The binder covered a mostly helical face of the chemoreceptor zinc-binding domain-containing protein from a Paracoccaceae bacterium, where glycines and an alanine lay among glutamines and charged side chains. The binder was a 64-residue miniprotein that met this face with its second and third helices. Nothing was measured: every structure and every effect on binding was computed.

Target sequence: MEQFDRQDLDVQIQQALGTHGALKHKLRDAVENGRLPRPAHAIATDCACKFGKWLHHLKSDQSVARSPHYRAVVNAHSGFHRAAGRVARLVEDGRPDRAAEMLNELGYRQASDVLMAEMQAWRRSI

Starting binder: DARRFRRAAERALERALPRLGRSDRDILRSQFRPFLNSLLSSRPRSRNDVRHVRQFLEFMLAFL

Modelled complex:
Amino acid sequence: MEQFDRQDLDVQIQQALGTHGALKHKLRDAVENGRLPRPAHAIATDCACKFGKWLHHLKSDQSVARSPHYRAVVNAHSGFHRAAGRVARLVEDGRPDRAAEMLNELGYRQASDVLMAEMQAWRRSI
Amino acid sequence: DARRFRRAAERALERALPRLGRSDRDILRSQFRPFLNSLLSSRPRSRNDVRHVRQFLEFMLAFL
């Protein structure tokens, strides 16, 4: 198991921000073409993605795991995957027009914005 | 200096892009730009910046 490098935490947060942005683009693409690259339940499951696996791995570092910023990010990440899963379910059910509407609704946008904000707040704290 | 580092980072991006399909290339570019800008605006004076660029690209390639 690769040992966590505390000097690199900021870079790892930026890596995770990159995958969050990439997931949003891929979800938008899936809505536009009407096809999911993965089942909707897999998209809704935060612990299966690389971002979620990275967060779980950090739990073994006590100084990180006790941070209120870490906890806020874990919660916001889970909330985002629930919102993304709802969009993906509509595509899977053959309703991509409704999925496109949901991407523009406050619930989805707020879940994404909260995660972005908590990630940036975490970067400022370290 | 910063110009030399930026050029090296952009070359690393260009070497990574052919490993991706067209839409994923656009995604990688869109996420790489804010990452690189963040590194350039910080005050690093070490060789770690080159390693961080490679780590970012490898992480994104594995995700994409």
């Amino acid at each position: 198991m690769e040992q966590f490098d505390r000097q690199d935490l900021d870079v790892q947060i930026q890596q995770a921000l990159g995958t969050h942005g990439a997931l949003k683009h891929k979800l938008r693409d899936a809505v536009e073409n009407g096809r999911l690259p993965r089942p909707a339940h897999a998209i809704a499951t935060d612990c299966a993605c690389k971002f979620g696996k990275w967060l779980h791995h950090l739990k073994s570092d006590q100084s990180v795991a006790r941070s209120p910023h870490y906890r806020a990010v874990v919660n916001a990440h889970s909330g985002f995957h629930r919102a993304a899963g709802r969009v993906a379910r509509l595509v899977e059910d053959g309703r991509p027009d409704r999925a496109a509407e949901m991407l523009n609704e406050l619930g989805y946008r707020q879940a994404s914005d909260v995660l972005m904000a908590e990630m940036q707040a975490w970067r400022r704290s370290i | 200096d910063a110009r030399r580092f930026r050029r090296a980072a952009e070359r690393a991006l260009e070497r990574a892009l052919p490993r991706l399909g067209r839409s994923d290339r656009d995604i990688l570019r869109s996420q790489f730009r804010p990452f690189l800008n963040s590194l350039l605006s910080s005050r690093p004076r070490s060789r770690n910046d080159v390693r961080h660029v490679r780590q970012f690209l490898e992480f994104m390639l594995a995700f994409l």

The first variant swapped F59→Q in the binder's third helix, where phenylalanine had rested against the target's Q15, T19 and K50. Predicted binding was better than for the starting design, and this variant became the running best. The glutamine hydrogen-bonded to the target's Q15, suggesting that this polar patch preferred an amide to a ring.

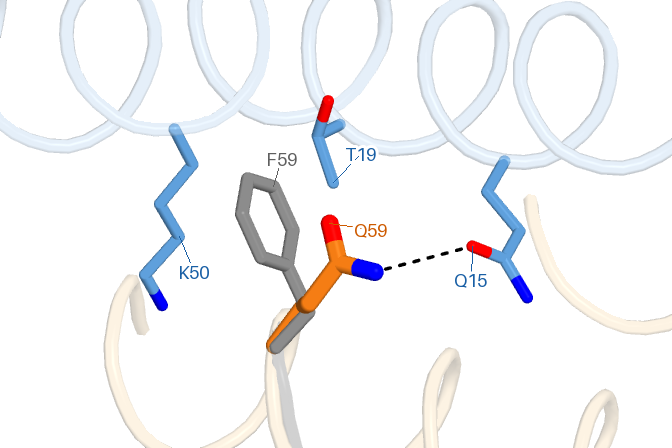
The swap F59→Q near the target's Q15, T19 and K50, with the old side chain gray, the new one orange and target residues blue. Here and below, any dashes link polar atoms that lie close in one sampled model; only those that persist from model to model count as bonds in the text.

N48→R changed a binder loop residue that had no steady contact with the target. In the model, it left the binder far worse at binding and was dropped. No reliable pose emerged, so the contacts offered no explanation.

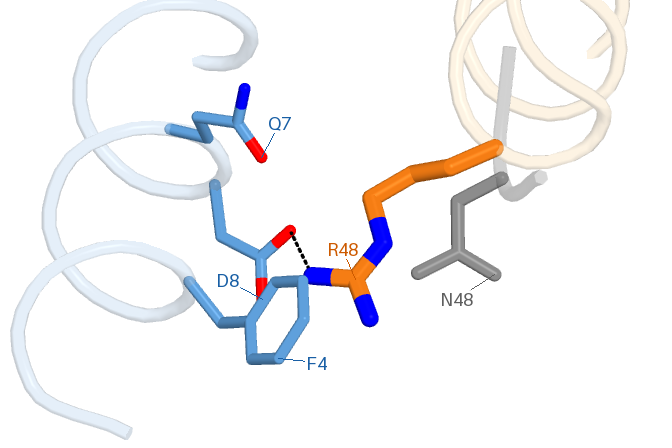
N48→R near the target's F4, Q7 and D8.

S23→R, in the second helix, replaced a serine that only grazed the target's D29. Predicted affinity improved, and the swap was kept. The arginine lay against that aspartate and formed a salt bridge, probably because it supplied both the reach and the positive charge that serine lacked.

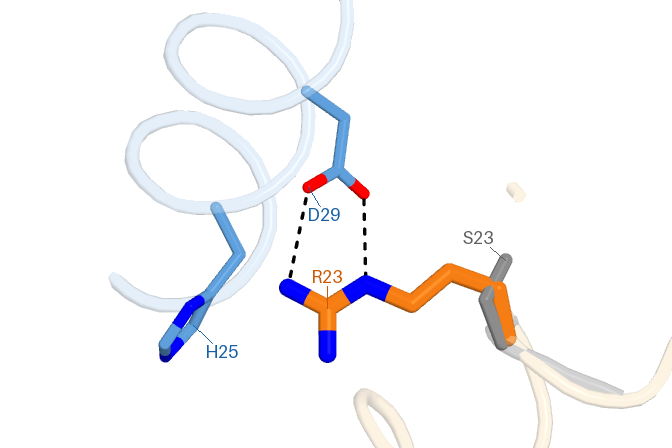
S23→R near the target's H25 and D29.

F63→V shrank a third-helix side chain that had touched the target's A22, L23, K26 and R38. The association was expected to strengthen, and the swap was carried forward. Valine retained the target's A22 and L23, while the backbone of the binder's L64 gained a hydrogen bond to the target's K26. The smaller group may have let the binder's tip settle more favorably.

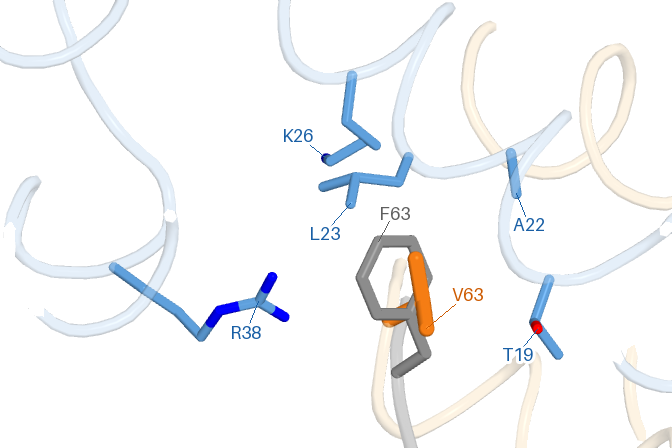
F63→V near the target's T19, A22, L23, K26 and R38.

A2→R and F35→L came together. The first-helix alanine had no lasting target contact, while the second-helix phenylalanine lay on the target's Q14 and Q15. Following these swaps, predicted binding was reduced, and both were discarded. The arginine found no partner and the leucine touched both glutamines, so this variant could not assign the loss to either.

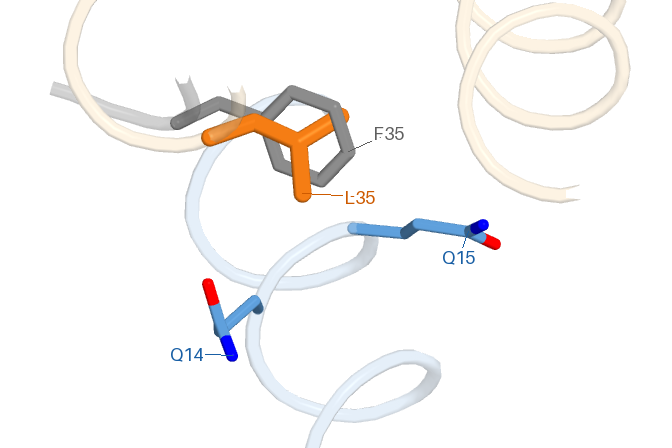
F35→L, from the paired swap, near the target's Q14 and Q15.

F35→L was then made alone, again removing the ring from the target's Q14 and Q15. The computed verdict was that binding worsened relative to the running best. Leucine touched only Q14 of that pair, and the binder's S38 lost its hydrogen bond to the target's R123. A broad, flat ring probably covered the glutamines better.

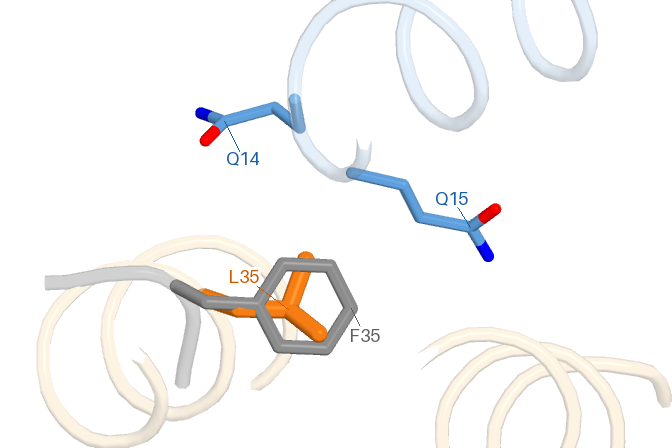
F35→L alone, near the target's Q14 and Q15.

Q31→S shortened a second-helix residue that had lain across the target's G18, G21 and A22. Predicted binding fell below that of the running best. Serine merely brushed the target's G18. Glycines leave a shallow hollow on a helix, and serine was apparently too short to fill it.

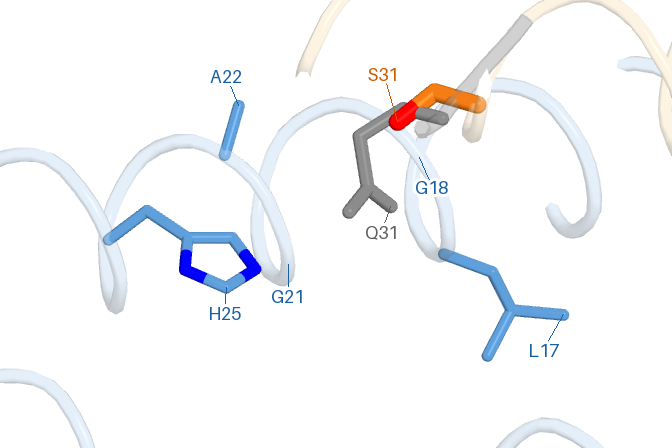
Q31→S near the target's L17, G18, G21, A22 and H25.

I27→L exchanged isomers at a second-helix position resting on the target's A22 and H25. The model made the binder appear far worse at binding. Leucine touched the same residues, so the contacts did not explain the drop, although isoleucine's branch close to the backbone may have fitted more snugly.

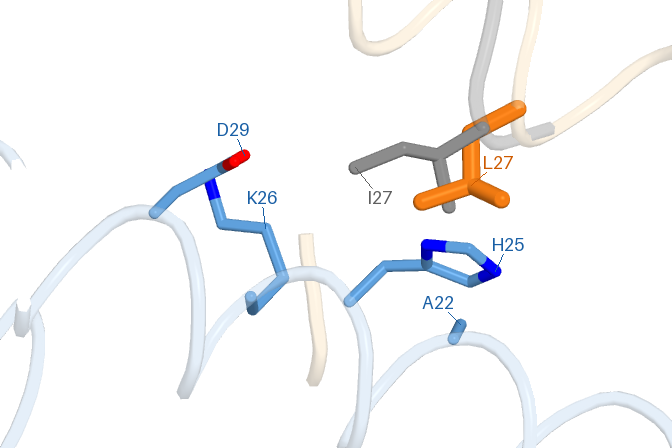
I27→L near the target's A22, H25, K26 and D29.

L64→Y altered the binder's last residue, which had leaned on the target's K26 and hydrogen-bonded to it through the backbone. Predicted affinity was severely compromised. Tyrosine left that lysine for the target's L23, which the binder's V63 no longer touched. The larger ring seemed to have displaced a useful neighbor while giving up its own anchor.

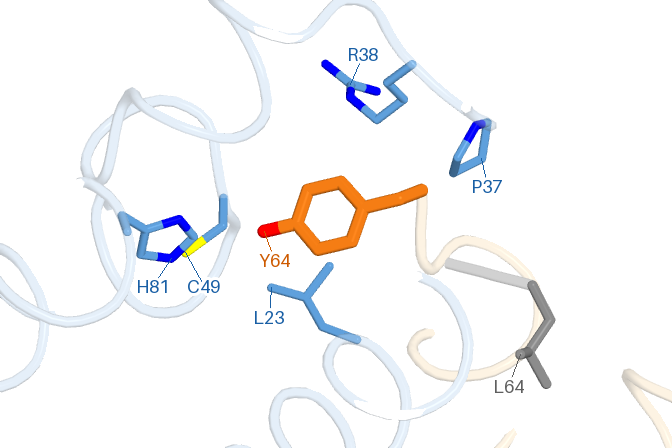
L64→Y, with the old binder laid onto the new pose, near the target's L23, P37, R38, C49 and H81.

D49→E lengthened an acidic loop residue that had no steady partner on the target. Binding was expected to persist about unchanged, and the running best stood. Glutamate also stayed unengaged, consistent with a position outside the interface.

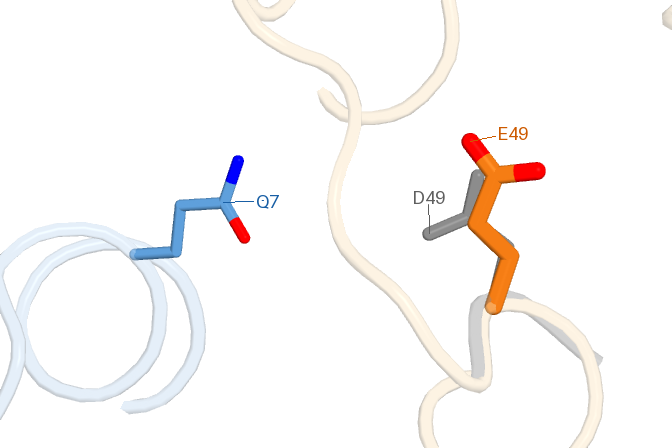
D49→E near the target's Q7.

F35→N put a small amide in place of the ring on the target's Q14 and Q15. Modelled binding was greatly reduced. Asparagine hydrogen-bonded to the target's Q14 and the backbone of G18, but left Q15, and the binder's Q31 slipped off the target's G18. As with leucine, losing the ring's coverage probably mattered, and new hydrogen bonds did not compensate.

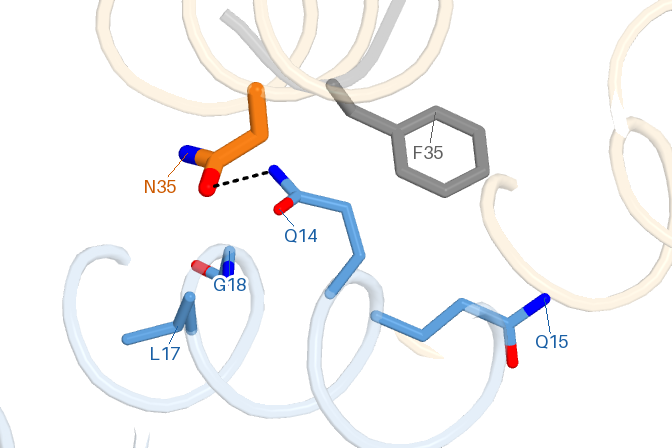
F35→N near the target's Q14, Q15, L17 and G18.

Q31→W placed the bulkiest side chain where glutamine had spanned the target's G18, G21 and A22. The predicted verdict was much poorer binding, and the model found no dependable pose. Taken with the serine result, this suggested a hollow that needed filling but had limited room.

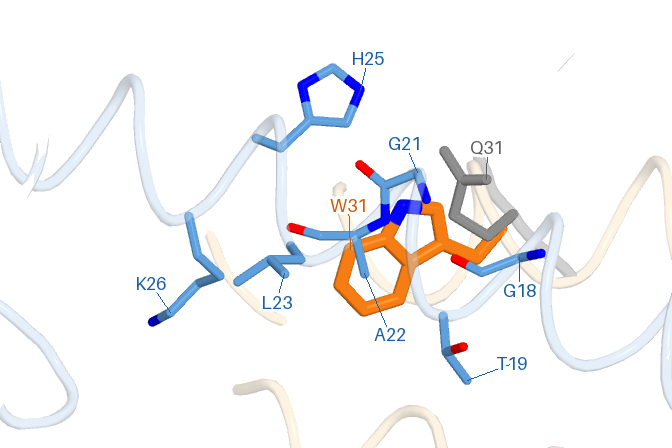
Q31→W, laid onto the earlier pose, near the target's G18, T19, G21, A22, L23, H25 and K26.

Q59→M replaced the glutamine that hydrogen-bonded to the target's Q15 and touched K50. Computed binding was far worse than for the running best. Methionine lay against the target's Q15 and T19, the pose shifted, and the binder's S38 lost its hydrogen bond to the target's Q14. Like the original phenylalanine, methionine lacked the amide that seemed to hold this position in register.

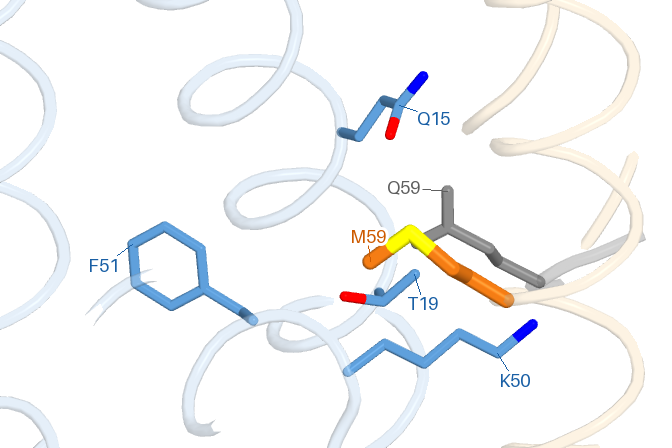
Q59→M near the target's Q15, T19, K50 and F51.

S30→Q lengthened a second-helix serine that scarcely reached the target's H25. In the model, the binder appeared no better or worse, and the swap was not kept. Glutamine made equally faint contact, suggesting a position on the rim.

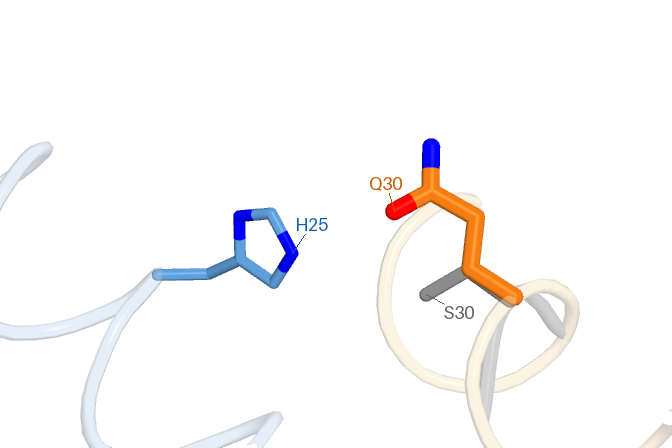
S30→Q near the target's H25.

S30→L offered a nonpolar replacement for the same serine at the edge of the target's H25. Predicted affinity was essentially unaltered, so serine stayed. Leucine did settle against the histidine, but so peripheral a contact apparently added little.

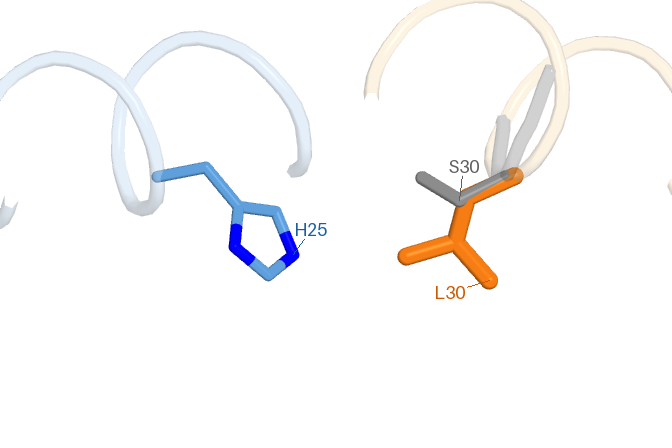
S30→L near the target's H25.

L39→R changed a second-helix leucine in light contact with the target's V11 and Q14. Binding was expected to remain about the same, and the swap was set aside. Arginine formed a salt bridge with the target's D10, and the backbone of the binder's V63 hydrogen-bonded to the target's R38. Competition from water may have offset these gains.

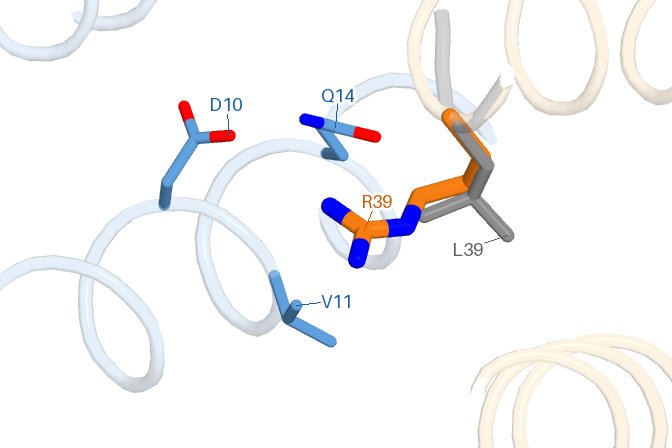
L39→R near the target's D10, V11 and Q14.

D1→S and A62→E were made together. The terminal aspartate had no steady target contact, and the third-helix alanine just skimmed the target's R38. Afterward, predicted binding was about unchanged, and neither was retained. Serine stayed unengaged, while glutamate's hydrogen bond to the target's R38 involved backbone, so its charge probably contributed little.

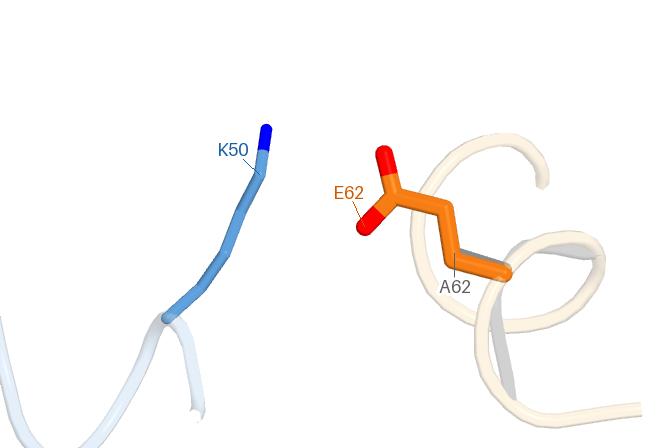
A62→E near the target's K50.

P44→V was combined with N48→R in the binder's loop, where proline had grazed the target's Q7 and asparagine had no steady contact. The computed verdict was improved binding, and both swaps were kept. Neither new side chain held the target, but the binder's R47 now lay against the target's D10 and V11, forming a salt bridge with D10. The pair may have reshaped the loop. Credit could not be divided, since P44→V was never tried alone and N48→R had fared badly alone in an earlier background.

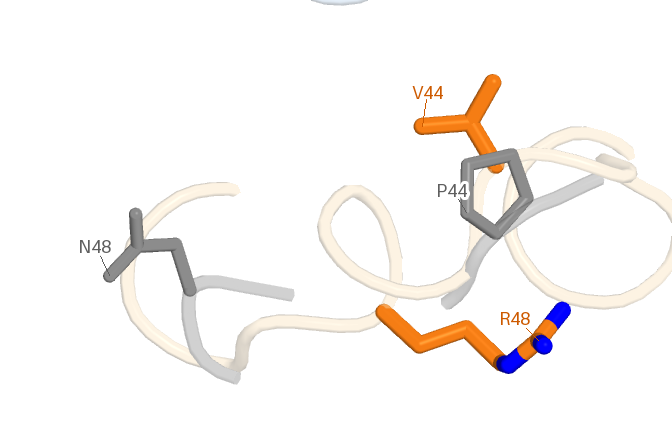
P44→V and N48→R, with no target residue close enough to be drawn.

This variant was the overall best. It carried S23→R, P44→V, N48→R, F59→Q and F63→V, and was predicted to bind far better than the starting design, with a confidently modelled interface.

Final binder: DARRFRRAAERALERALPRLGRRDRDILRSQFRPFLNSLLSSRVRSRRDVRHVRQFLEQMLAVL

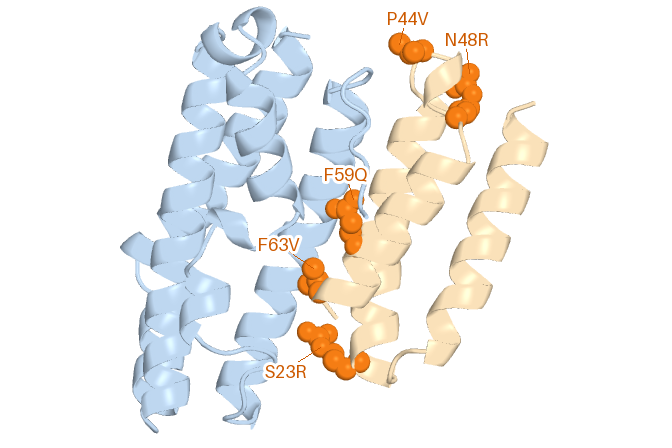
The final complex, with the target pale blue, the binder pale orange and side chains that differ from the start as orange spheres.

The predictions favored a binder that matched the target's exposed helix in shape: isoleucine at binder position 27 against the target's A22 and H25, a medium-sized glutamine at 31 over G18 and G21, and an aromatic ring at 35 across Q14 and Q15. On the binder's third helix, they favored an amide at 59 for the target's Q15 and a compact nonpolar group at 63 for A22 and L23, followed by leucine at 64 beside K26.

Around this core, the predictions favored arginine at binder position 23 for the target's D29, and a loop presenting the binder's R47 to the target's D8 and D10. Binder positions 30, 39 and 49 were indifferent to the swaps tried. The choices to avoid were leucine at 27, a very small or very large residue at 31, loss of the ring at 35, nonpolar groups at 59 and bulky rings at the binder's tip.